# Redesigning a nanobody against a DUF892 family protein, step by step

The target is a DUF892 family protein from *Sphingomonas*, and the sequence shown may be only one domain of it. The binder is a nanobody: a single antibody domain that usually grips its target with three loops.

Target sequence: MSQLATTPLDLFILALQDLHDGECAWTDRVPGIAERIEDERLAAALQSATGQGRERADRLAAIATALRVDIAGAENIWLRAILEDAHRDTTMIEQGPLLDIALIGAFRKGVQADRVSYETAIALARSLGLGDAERAMTLSRDQLTGTDETLAGLLQEIAARSVLPAESR

Starting binder sequence: EVQLLESGGGLVQPGGSLRLSCAASGRGIVIIYMAWFRQAPGKERELVSEIRPLGQINYADSVKGRFTISRDNSKNTLYLQMNSLKPEDTAVYYCNAFVVYDDDLGDYWGQGTLVTVSS

Backbone model:
């Protein structure tokens, strides 16, 4: 059995599989972690982001179907490790604004890793003449940009409140 | 335009060997999948062997150990080395490819090459 990628198409297929595993892992795990979130706006943002993750997974599966390739075959080690780290935070940090801050950091790491991987896949899709795949992945990358912007804003607001006396919140 | 050009068929005695070739043409073509199919008279076309993405190779049970599929990516050419040929291998052999060409996905077939295994 040979698993070495030797062509740009091979690399794109591996990227596709890796992204799909990552999106599935995130949409499976984030809701459970998010149950520990205190800030209502953060909880809503992650609920929205999880829905978008399902949409992204579906776009990846549709690409695989169009190419007649199996979407399974890779494990996204990086995103799965980030999710484990986020779960660990829930066992080490008291529920409240500090846990919310830590989880934003963890989720933003995952969002950024995902965006980087989509950028690589988009470049490959463009070079391979896979226009539909390029467009679908660009939509997904843009969703991730929006998610990061939302989480960055919430980080600032929650961090600011966490240093104020309780009566002023 | 994408074209698949088969060659290498012919008449051979049982136990003999033949090597089929299929050259895919098209500037900038990206080949996702290539395969050999065959069709004996009065029968449906059947898969003989395929090279899938990431280099996975499959063979029909009836040809395992006797046939070897390979591909030369520099020439976009698919080969089928057929050894220990039997009369039941008599068929028209077709090359099949699924490709990206001119930003479009397409499934293409060659016109076929006849293999006859007979005394």
């Amino acid at each position: 059995m040979s698993q070495l990628a030797t062509t740009p198409l091979d690399l794109f297929i591996l990227a596709l599989q890796d992204l799909h595993d990552g999106e599935c892992a995130w949409t499976d795990r984030v809701p459970g972690i998010a149950e520990r979130i205190e800030d209502e706006r953060l909880a809503a943002a992650l609920q929205s982001a999880t829905g978008q993750g399902r949409e992204r997974a579906d776009r990846l599966a549709a690409i695989a179907t169009a190419l007649r390739v199996d979407i399974a075959g890779a494990e996204n080690i990086w995103l799965r490790a980030i999710l484990e780290d986020a779960h660990r935070d829930t066992t080490m940090i008291e529920q409240g604004p500090l846990l919310d801050i830590a989880l934003i950091g963890a989720f933003r790491k995952g969002v950024q890793a995902d965006r980087v991987s989509y950028e690589t896949a988009i470049a490959l899709a463009r070079s391979l003449g896979l226009g539909d795949a390029e467009r679908a992945m660009t939509l997904s990358r843009d969703q991730l940009t929006g998610t990061d912007e939302t989480l960055a804003g919430l980080l600032q607001e929650i961090a600011a409140r966490s240093v104020l006396p309780a009566e002023s919140r | 335009e994408v074209q698949l050009l088969e060659s290498g068929g012919g008449l051979v005695q049982p136990g003999g060997s033949l090597r089929l070739s299929c050259a895919a043409s098209g500037r900038g073509i990206v080949i996702i999948y290539m395969a050999w199919f065959r069709q004996a008279p009065g029968k449906e076309r059947e898969l003989v062997s395929e090279i899938r993405p990431l280099g996975q190779i499959n063979y029909a049970d009836s040809v395992k150990g006797r046939f070897t599929i390979s591909r030369d990516n520099s020439k976009n050419t698919l080969y089928l080395q057929m050894n220990s040929l039997k009369p039941e291998d008599t068929a028209v052999y077709y090359c099949n490819a699924f490709v990206v060409y001119d930003d479009d996905l397409g499934d293409y077939w060659g016109q076929g090459t006849l293999v006859t295994v007979s005394s």

Residues are numbered sequentially along each chain as shown, not by an antibody numbering scheme. Every structure and every binding outcome here was computed, not measured, and only experiments could confirm them. Whether any of these designs really binds is unknown.

In the starting model, the binder sat against two helical stretches of the target and the loops beside them. From its first loop, V30 packed on the target's L9 and L128, and I32 also touched L9. From the second loop, P53 rested on the target's I13 and V69, while L54 filled a spot formed by D10, I13 and L14. The third loop brought F98 to the target's L67 and R68, V100 to L130, and L105 to A66 and L67. Binder D107 added a salt bridge with the target's R68. It was a mostly greasy interface with one clear charge pair.

Each step below changed one or more binder residues in the best design so far, which I call the reference. At the outset, the reference was the starting design.

## Step 1: V30R

Predicted binding of this binder to the target, given V30R, dropped by a large margin. The reference stayed as it was. V30, in the first loop, had packed on the target's L9 and L128. With arginine there, the model no longer settled on a reliable arrangement, so there were no new contacts to read. A likely reason is that a positive charge suits a pair of leucines poorly.

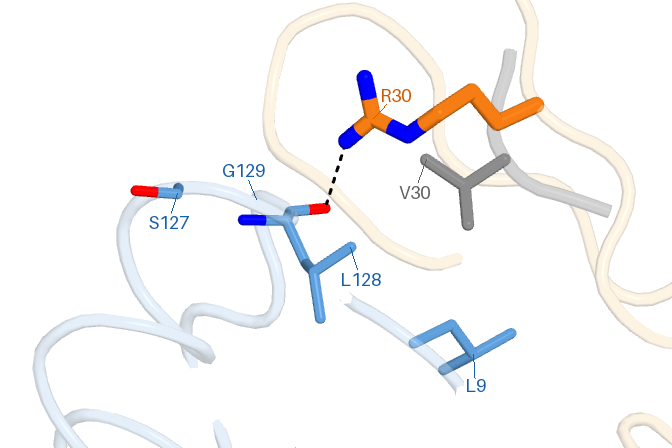
Close-up of V30R near the target's L9, S127, L128 and G129, with the old side chain in gray, the new one in orange and the target's residues in blue. Dashes in these pictures mark polar contacts in a single prediction; some don't hold up in repeat predictions, and the text doesn't count them.

## Step 2: D103L

D103L against the reference, on predicted binding: a large advantage to the reference, which was kept. D103 sits in the third loop, and in the starting model it made only marginal contact with the target's G129. The leucine variant gave no dependable placement. So little contact was there to lose that the contacts don't explain the size of the drop.

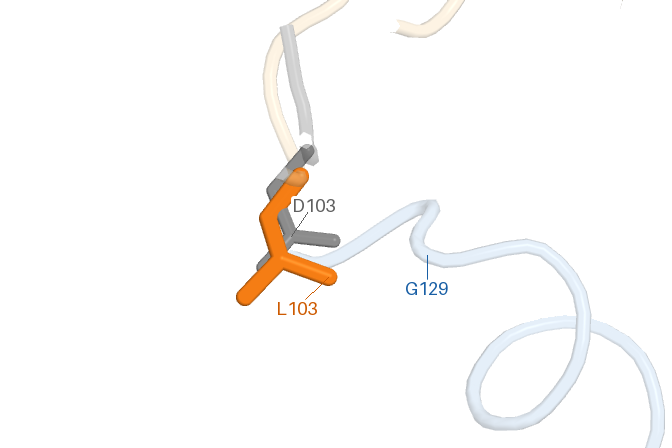
Close-up of D103L beside the target's G129.

## Step 3: I31M and F98W

Once the variant with I31M and F98W was adopted, the binder was predicted to bind the target far more loosely, so the reference did not move. I31, in the first loop, had only grazed the target's L9. F98, in the third, had packed on the target's L67 and R68. Neither new side chain could be placed with confidence. Tryptophan is bulkier than phenylalanine and may have crowded that spot, but the two changes came together and cannot be judged apart.

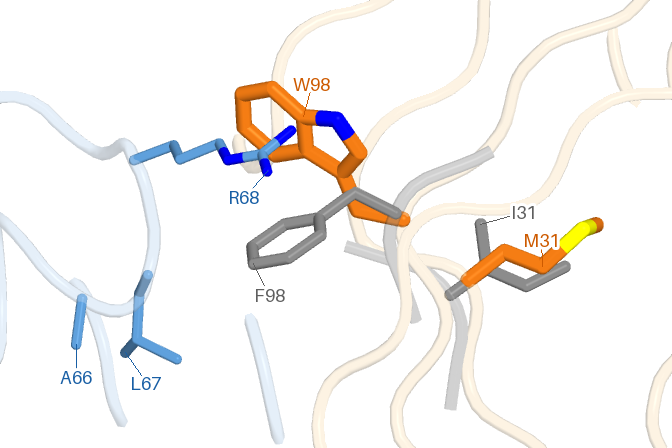
Close-up of F98W and I31M near the target's A66, L67 and R68, with the variant laid onto the earlier design's pose.

## Step 4: V30L

For binding to the target, V30L was predicted to be strongly detrimental, and the reference was retained. This time the model did give contacts. L30 still packed on the target's L128 but lost L9. Nearby, binder I32 picked up the target's L67, and Y33 packed on R68. Against that, binder L54 lost the target's L14, F98 lost L67, and V100 lost L130. Leucine is as greasy as valine but larger, and that extra size may have shifted the neighbors. The losses were spread across all three loops.

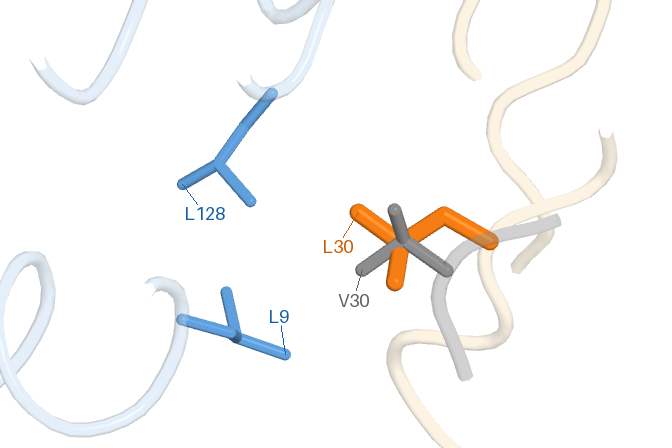
Close-up of V30L with the target's L9 and L128.

## Step 5: L54D and D103E

The variant with L54D and D103E was one to drop: it was predicted to bind the target far worse, and the reference carried on. L54, in the second loop, had packed on the target's D10, I13 and L14. D103 had barely met G129. Neither replacement found a trustworthy position. Putting an acid at 54 set a negative charge near the target's own D10 and among greasy residues, a plausible cause of trouble. Still, D103E came along with it, so the blame can't be assigned.

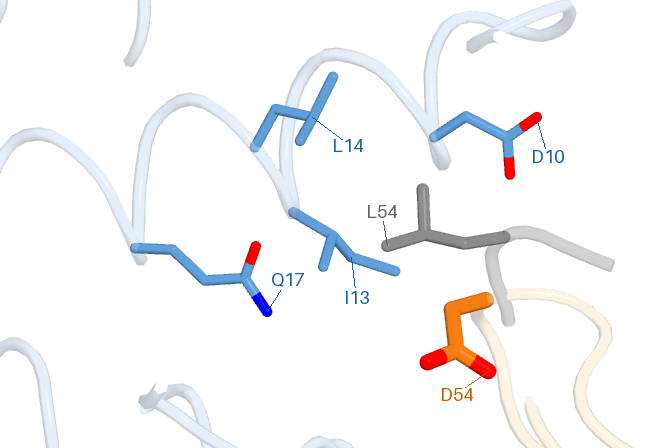
Close-up of L54D near the target's D10, I13, L14 and Q17.

## Step 6: I31A, R52I, P53D and L54P

Predicted binding to the target, given I31A, R52I, P53D and L54P, dropped sharply, and the reference remained in place. Three of these changes were in the second loop. There, P53 had packed on the target's I13 and V69, L54 on D10, I13 and L14, and R52 had lightly touched R68. I31, from the first loop, had skimmed L9. None of the four new residues had a pose worth reading. Swapping L54 for the smaller proline and P53 for a charged aspartate probably cost greasy contact, though four changes at once leave the cause unresolved.

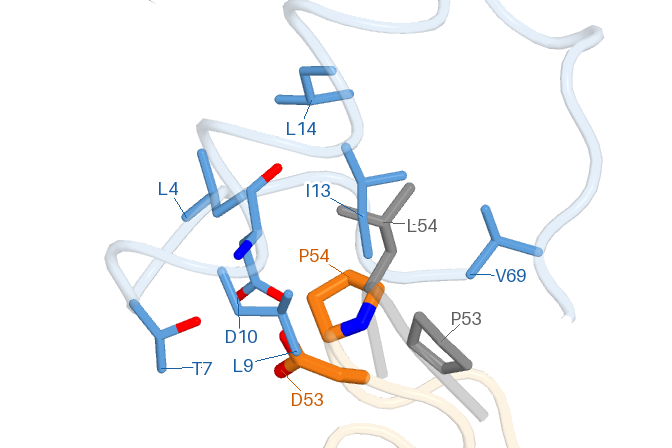
Close-up of L54P and P53D near the target's L4, T7, L9, D10, I13, L14 and V69, with the variant laid onto the earlier design's pose.

## Step 7: I31R and D107Y

I31R with D107Y against the reference, on predicted binding: the reference came out far ahead and was kept. D107, in the third loop, had formed the salt bridge with the target's R68, while I31 had made slight contact with L9. The model offered no firm placement for either new residue. Tyrosine has no negative charge to pair with R68, which may have mattered, but I31R also introduced a positive charge, and the two effects can't be separated.

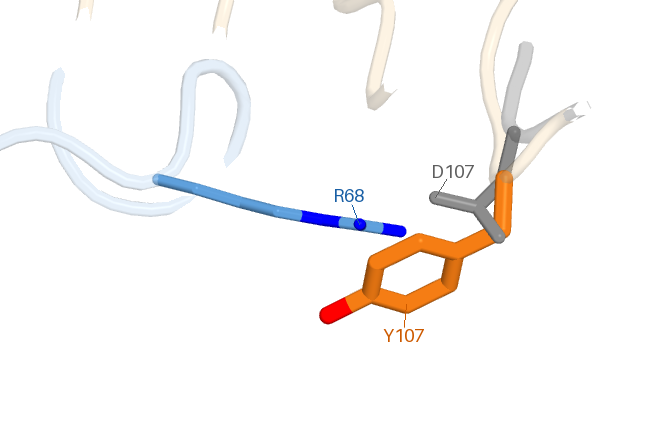
Close-up of D107Y at the target's R68, with the variant laid onto the earlier design's pose.

## Step 8: D107E

Once D107E was adopted, the binder was predicted to bind the target much more loosely, and the reference was unchanged. Here position 107 was tested alone. Glutamate keeps the negative charge that aspartate had used against the target's R68, yet the model could not settle the new side chain. Since the charge was the same, the longer side chain is the natural suspect: the charge may need to sit at aspartate's length.

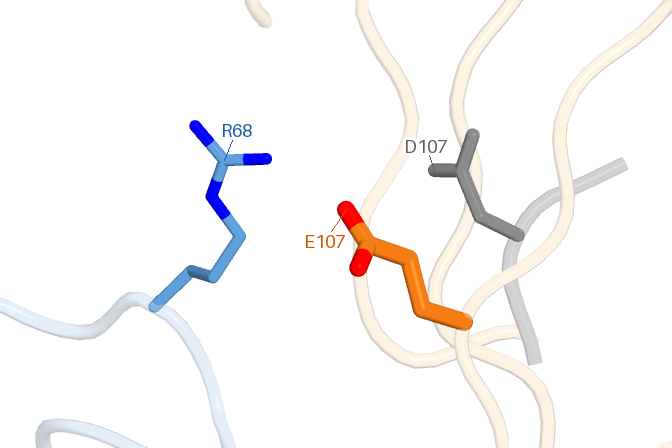
Close-up of D107E at the target's R68.

## Step 9: L105F

For binding to the target, L105F was predicted to be beneficial, and this variant became the reference. L105, in the third loop, had packed on the target's A66 and L67, and F105 packed on the same two residues. What visibly changed was nearby: the side chain of binder D103 now hydrogen-bonded to the backbone of the target's G131 and D132, and D103 also packed on G131. The larger aromatic ring may have helped the loop settle where D103 could reach.

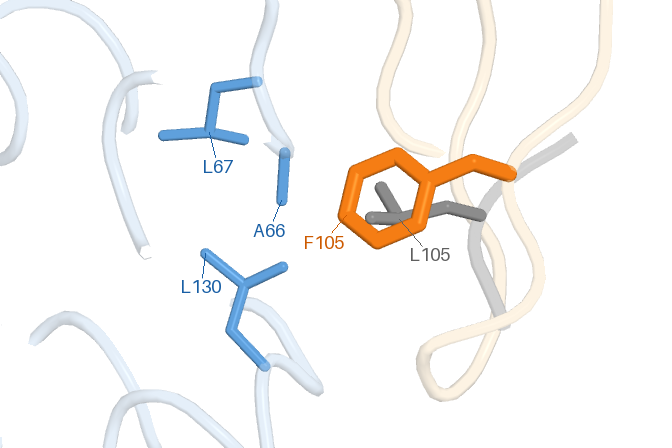
Close-up of L105F near the target's A66, L67 and L130.

## Step 10: V30L, L54F, G55S and F98Y

The variant with V30L, L54F, G55S and F98Y was one to keep: it was predicted to bind the target better, and it became the new reference. L30 packed on the target's L128 and L130, where V30 had touched L9 and L128. F54 held D10, I13 and L14, as L54 had, and added Q3 and A5; the backbone hydrogen bond from position 54 to D10 remained. S55 brushed T6, where G55 had made no steady contact. Y98 still packed on L67 and R68, and its side chain gained a hydrogen bond to the backbone of A66. Binder P53 let go of V69.

The wider reach of the phenylalanine and the tyrosine's added polar contact are both reasonable explanations, but nothing here isolates either one. V30L had fared badly alone in the starting design, so its effect seems to depend on its surroundings.

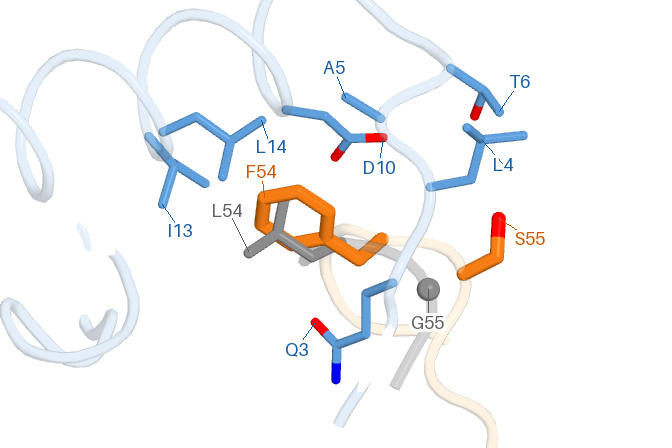
Close-up of L54F and G55S near the target's Q3, L4, A5, T6, D10, I13 and L14.

## Step 11: Y33T, Q56R, V100N and F105L

Predicted binding to the target, given Y33T, Q56R, V100N and F105L, dropped a long way, so the reference held. In that reference, Y33 had hydrogen-bonded to the target's R68, Q56 had packed on Q3, V100 on L130, and F105 on A66 and L67. The model placed none of the replacements reliably. Polar asparagine is a poorer partner for L130 than valine, and F105L undid an earlier favorable change, but the four can't be ranked.

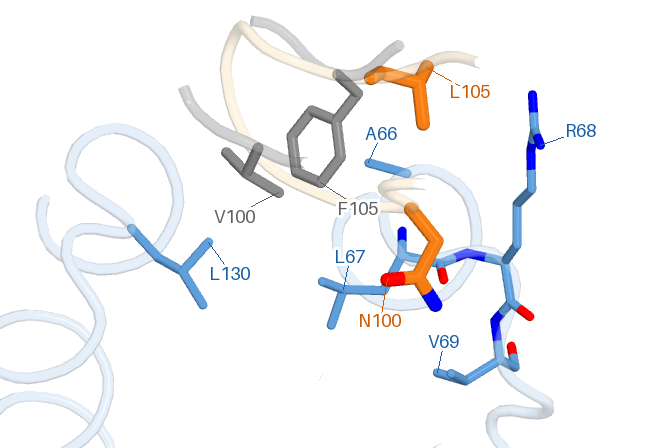
Close-up of F105L and V100N near the target's A66, L67, R68, V69 and L130, with the variant laid onto the earlier design's pose.

## Step 12: I32N and F105Y

I32N with F105Y against the reference, on predicted binding: a plain advantage to the reference, which stayed. I32 had packed on the target's L9 and L67. N32 kept L9, and its side chain hydrogen-bonded to the backbone of L67. Y105 packed on A66 and L67 just as F105 had, and binder L30 gained L9. On contacts alone, this looks no poorer. Polar asparagine in a greasy spot may have carried a cost, but F105Y could have contributed too.

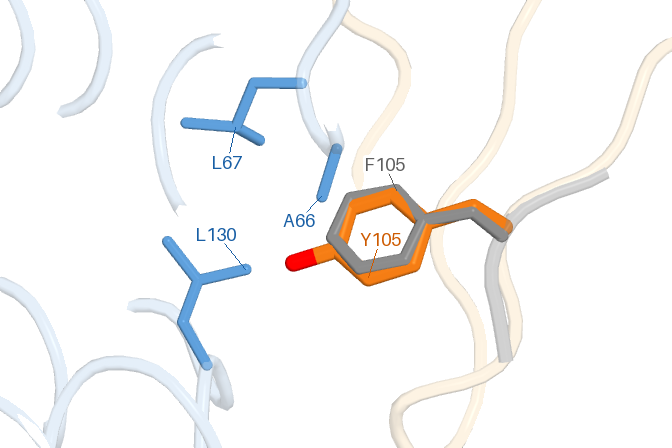
Close-up of F105Y near the target's A66, L67 and L130.

## Step 13: L30F

Once L30F was adopted, the binder was predicted to bind the target more loosely, and the reference was kept. L30 had packed on the target's L128 and L130. F30 kept L128 but exchanged L130 for L9. That is a swap rather than a clear loss, so the contacts don't settle the matter. The ring's greater bulk may have fitted less well.

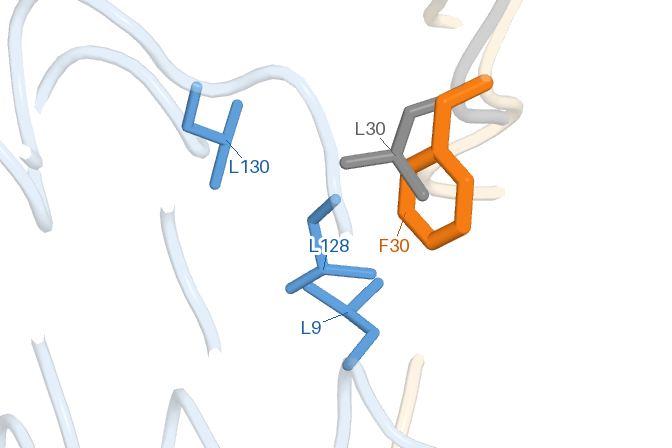
Close-up of L30F near the target's L9, L128 and L130.

## Step 14: Y33N

For binding to the target, Y33N was predicted to be about neutral, and the reference was left alone. Y33, in the first loop, had hydrogen-bonded to the target's R68. N33 made no steady contact at all. The hydrogen bond therefore seems to have been worth little in this model.

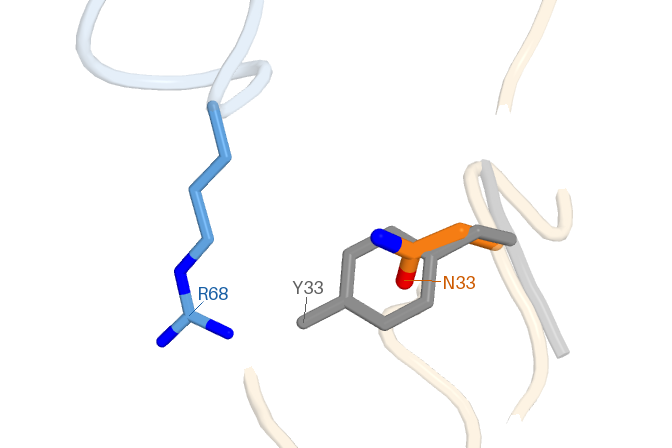
Close-up of Y33N at the target's R68.

## Step 15: Y98V

The Y98V variant was one to drop: it was predicted to bind the target far worse, and the reference stood. Y98 had packed on the target's L67 and R68, with its side chain hydrogen-bonded to the backbone of A66. V98 had no clear resting place in the model. Valine is smaller, has no aromatic ring and cannot make that side-chain hydrogen bond, which together offer a fair explanation.

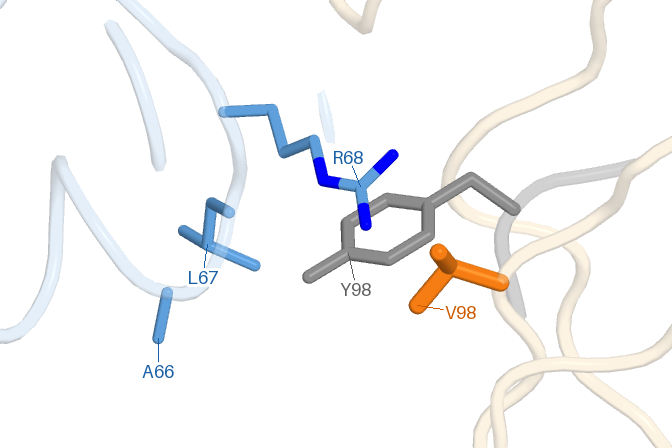
Close-up of Y98V near the target's A66, L67 and R68.

## Step 16: V100W

Predicted binding to the target, given V100W, stayed about level, so the reference was not replaced. V100 had packed on the target's L130. W100 kept that contact, added G129, and formed a side-chain hydrogen bond to the backbone of G129. Meanwhile, binder D103 lost its hydrogen bonds to the backbone of G131 and D132, along with its packing on G131. The gains and losses may roughly have cancelled.

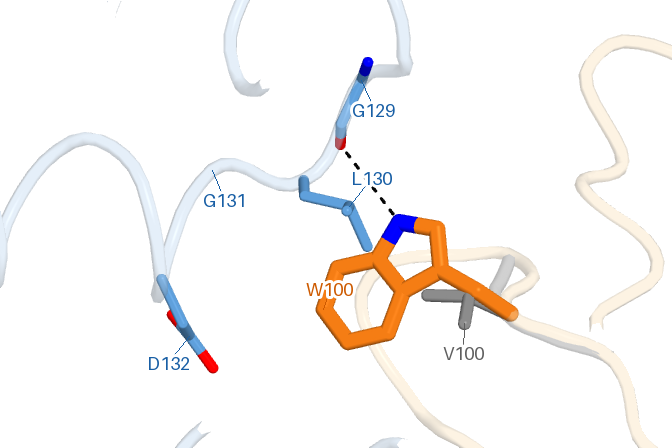
Close-up of V100W near the target's G129, L130, G131 and D132.

## Step 17: Y33I and V99A

Y33I with V99A against the reference, on predicted binding: the advantage went to the variant, which became the reference. I33 packed on the target's R68, where Y33 had hydrogen-bonded to it. Position 99, in the third loop, had no steady target contact before or after. The greasy part of arginine's side chain can pack against isoleucine, which may have helped, but V99A was never tested alone, so the credit stays shared.

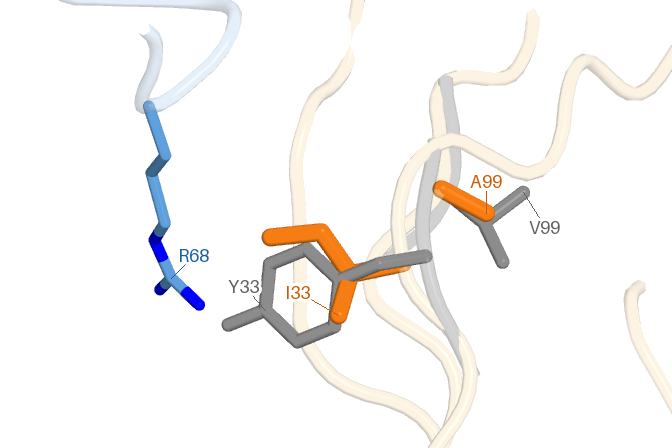
Close-up of Y33I and V99A near the target's R68.

## Step 18: I32F and Y98W

Once the variant with I32F and Y98W was adopted, the binder was predicted to bind the target far more loosely, and the reference was kept. I32 had packed on the target's L9 and L67. Y98 had packed on L67 and R68 and hydrogen-bonded to the backbone of A66. Neither larger replacement was placed with any certainty. Two bulkier rings may have been too much for the space around L67, though the pair can't be split.

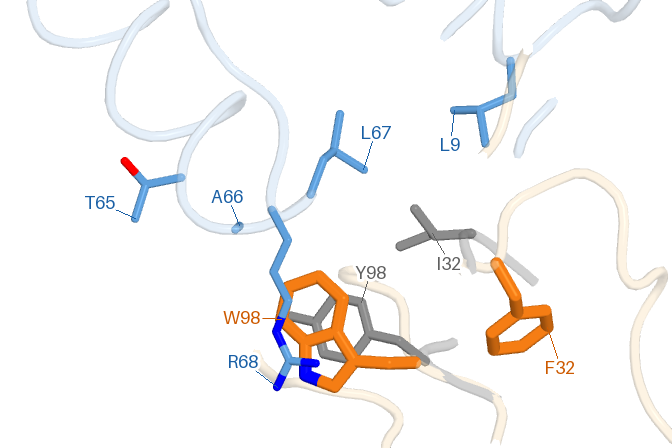
Close-up of Y98W and I32F near the target's L9, T65, A66, L67 and R68, with the variant laid onto the earlier design's pose.

## Where the design ended up

The best design overall was the one from step 17. It differed from the start by V30L, Y33I, L54F, G55S, F98Y, V99A and L105F, and it was predicted to bind far better than the starting design. In its model, binder D103 also formed a salt bridge with the target's R135, although it sat close to the like-charged D132.

Final binder sequence: EVQLLESGGGLVQPGGSLRLSCAASGRGILIIIMAWFRQAPGKERELVSEIRPFSQINYADSVKGRFTISRDNSKNTLYLQMNSLKPEDTAVYYCNAYAVYDDDFGDYWGQGTLVTVSS

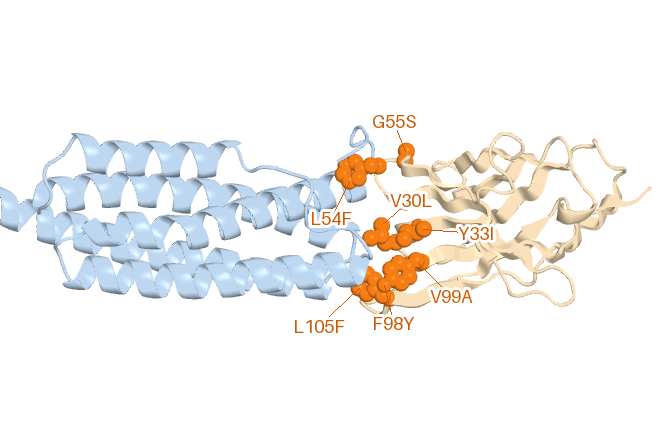
The whole final complex, with the target in pale blue, the binder in pale orange and the side chains that differ from the start as orange spheres.

## What this target wants from a binder

The predictions favor a greasy, well-fitted surface with a few precisely placed polar contacts.

In the binder's first loop, positions 30 and 32 face the target's leucines. Position 30 favored a mid-sized greasy residue, but which one depended on context: leucine did badly alone in the starting design, yet belonged to a later favorable set. Arginine and phenylalanine did worse there. Isoleucine at 32 outlasted asparagine and phenylalanine, each tested only alongside another change. Position 33 looked tolerant, with isoleucine against the target's R68 part of the best design.

In the second loop, position 54 is the main anchor, reaching toward the target's D10, I13 and L14. A large greasy side chain, phenylalanine in the best design, is favored there; the sets that brought in aspartate or proline fared far worse.

In the third loop, phenylalanine at 105 has the clearest support, since L105F helped on its own. Tyrosine at 98 covers L67 and R68 while bonding to the backbone of A66; valine there was strongly disfavored, and both sets containing tryptophan did badly. Position 100 accepted valine or tryptophan about equally. Aspartate is favored at 107, facing R68, where even glutamate fell far behind. It is also favored at 103, where leucine did much worse.

What to avoid, then, is charge among the target's leucines, extra bulk where the fit is already close, and any change to the aspartate that pairs with R68. Where changes were tested together, these remain leads to check one at a time.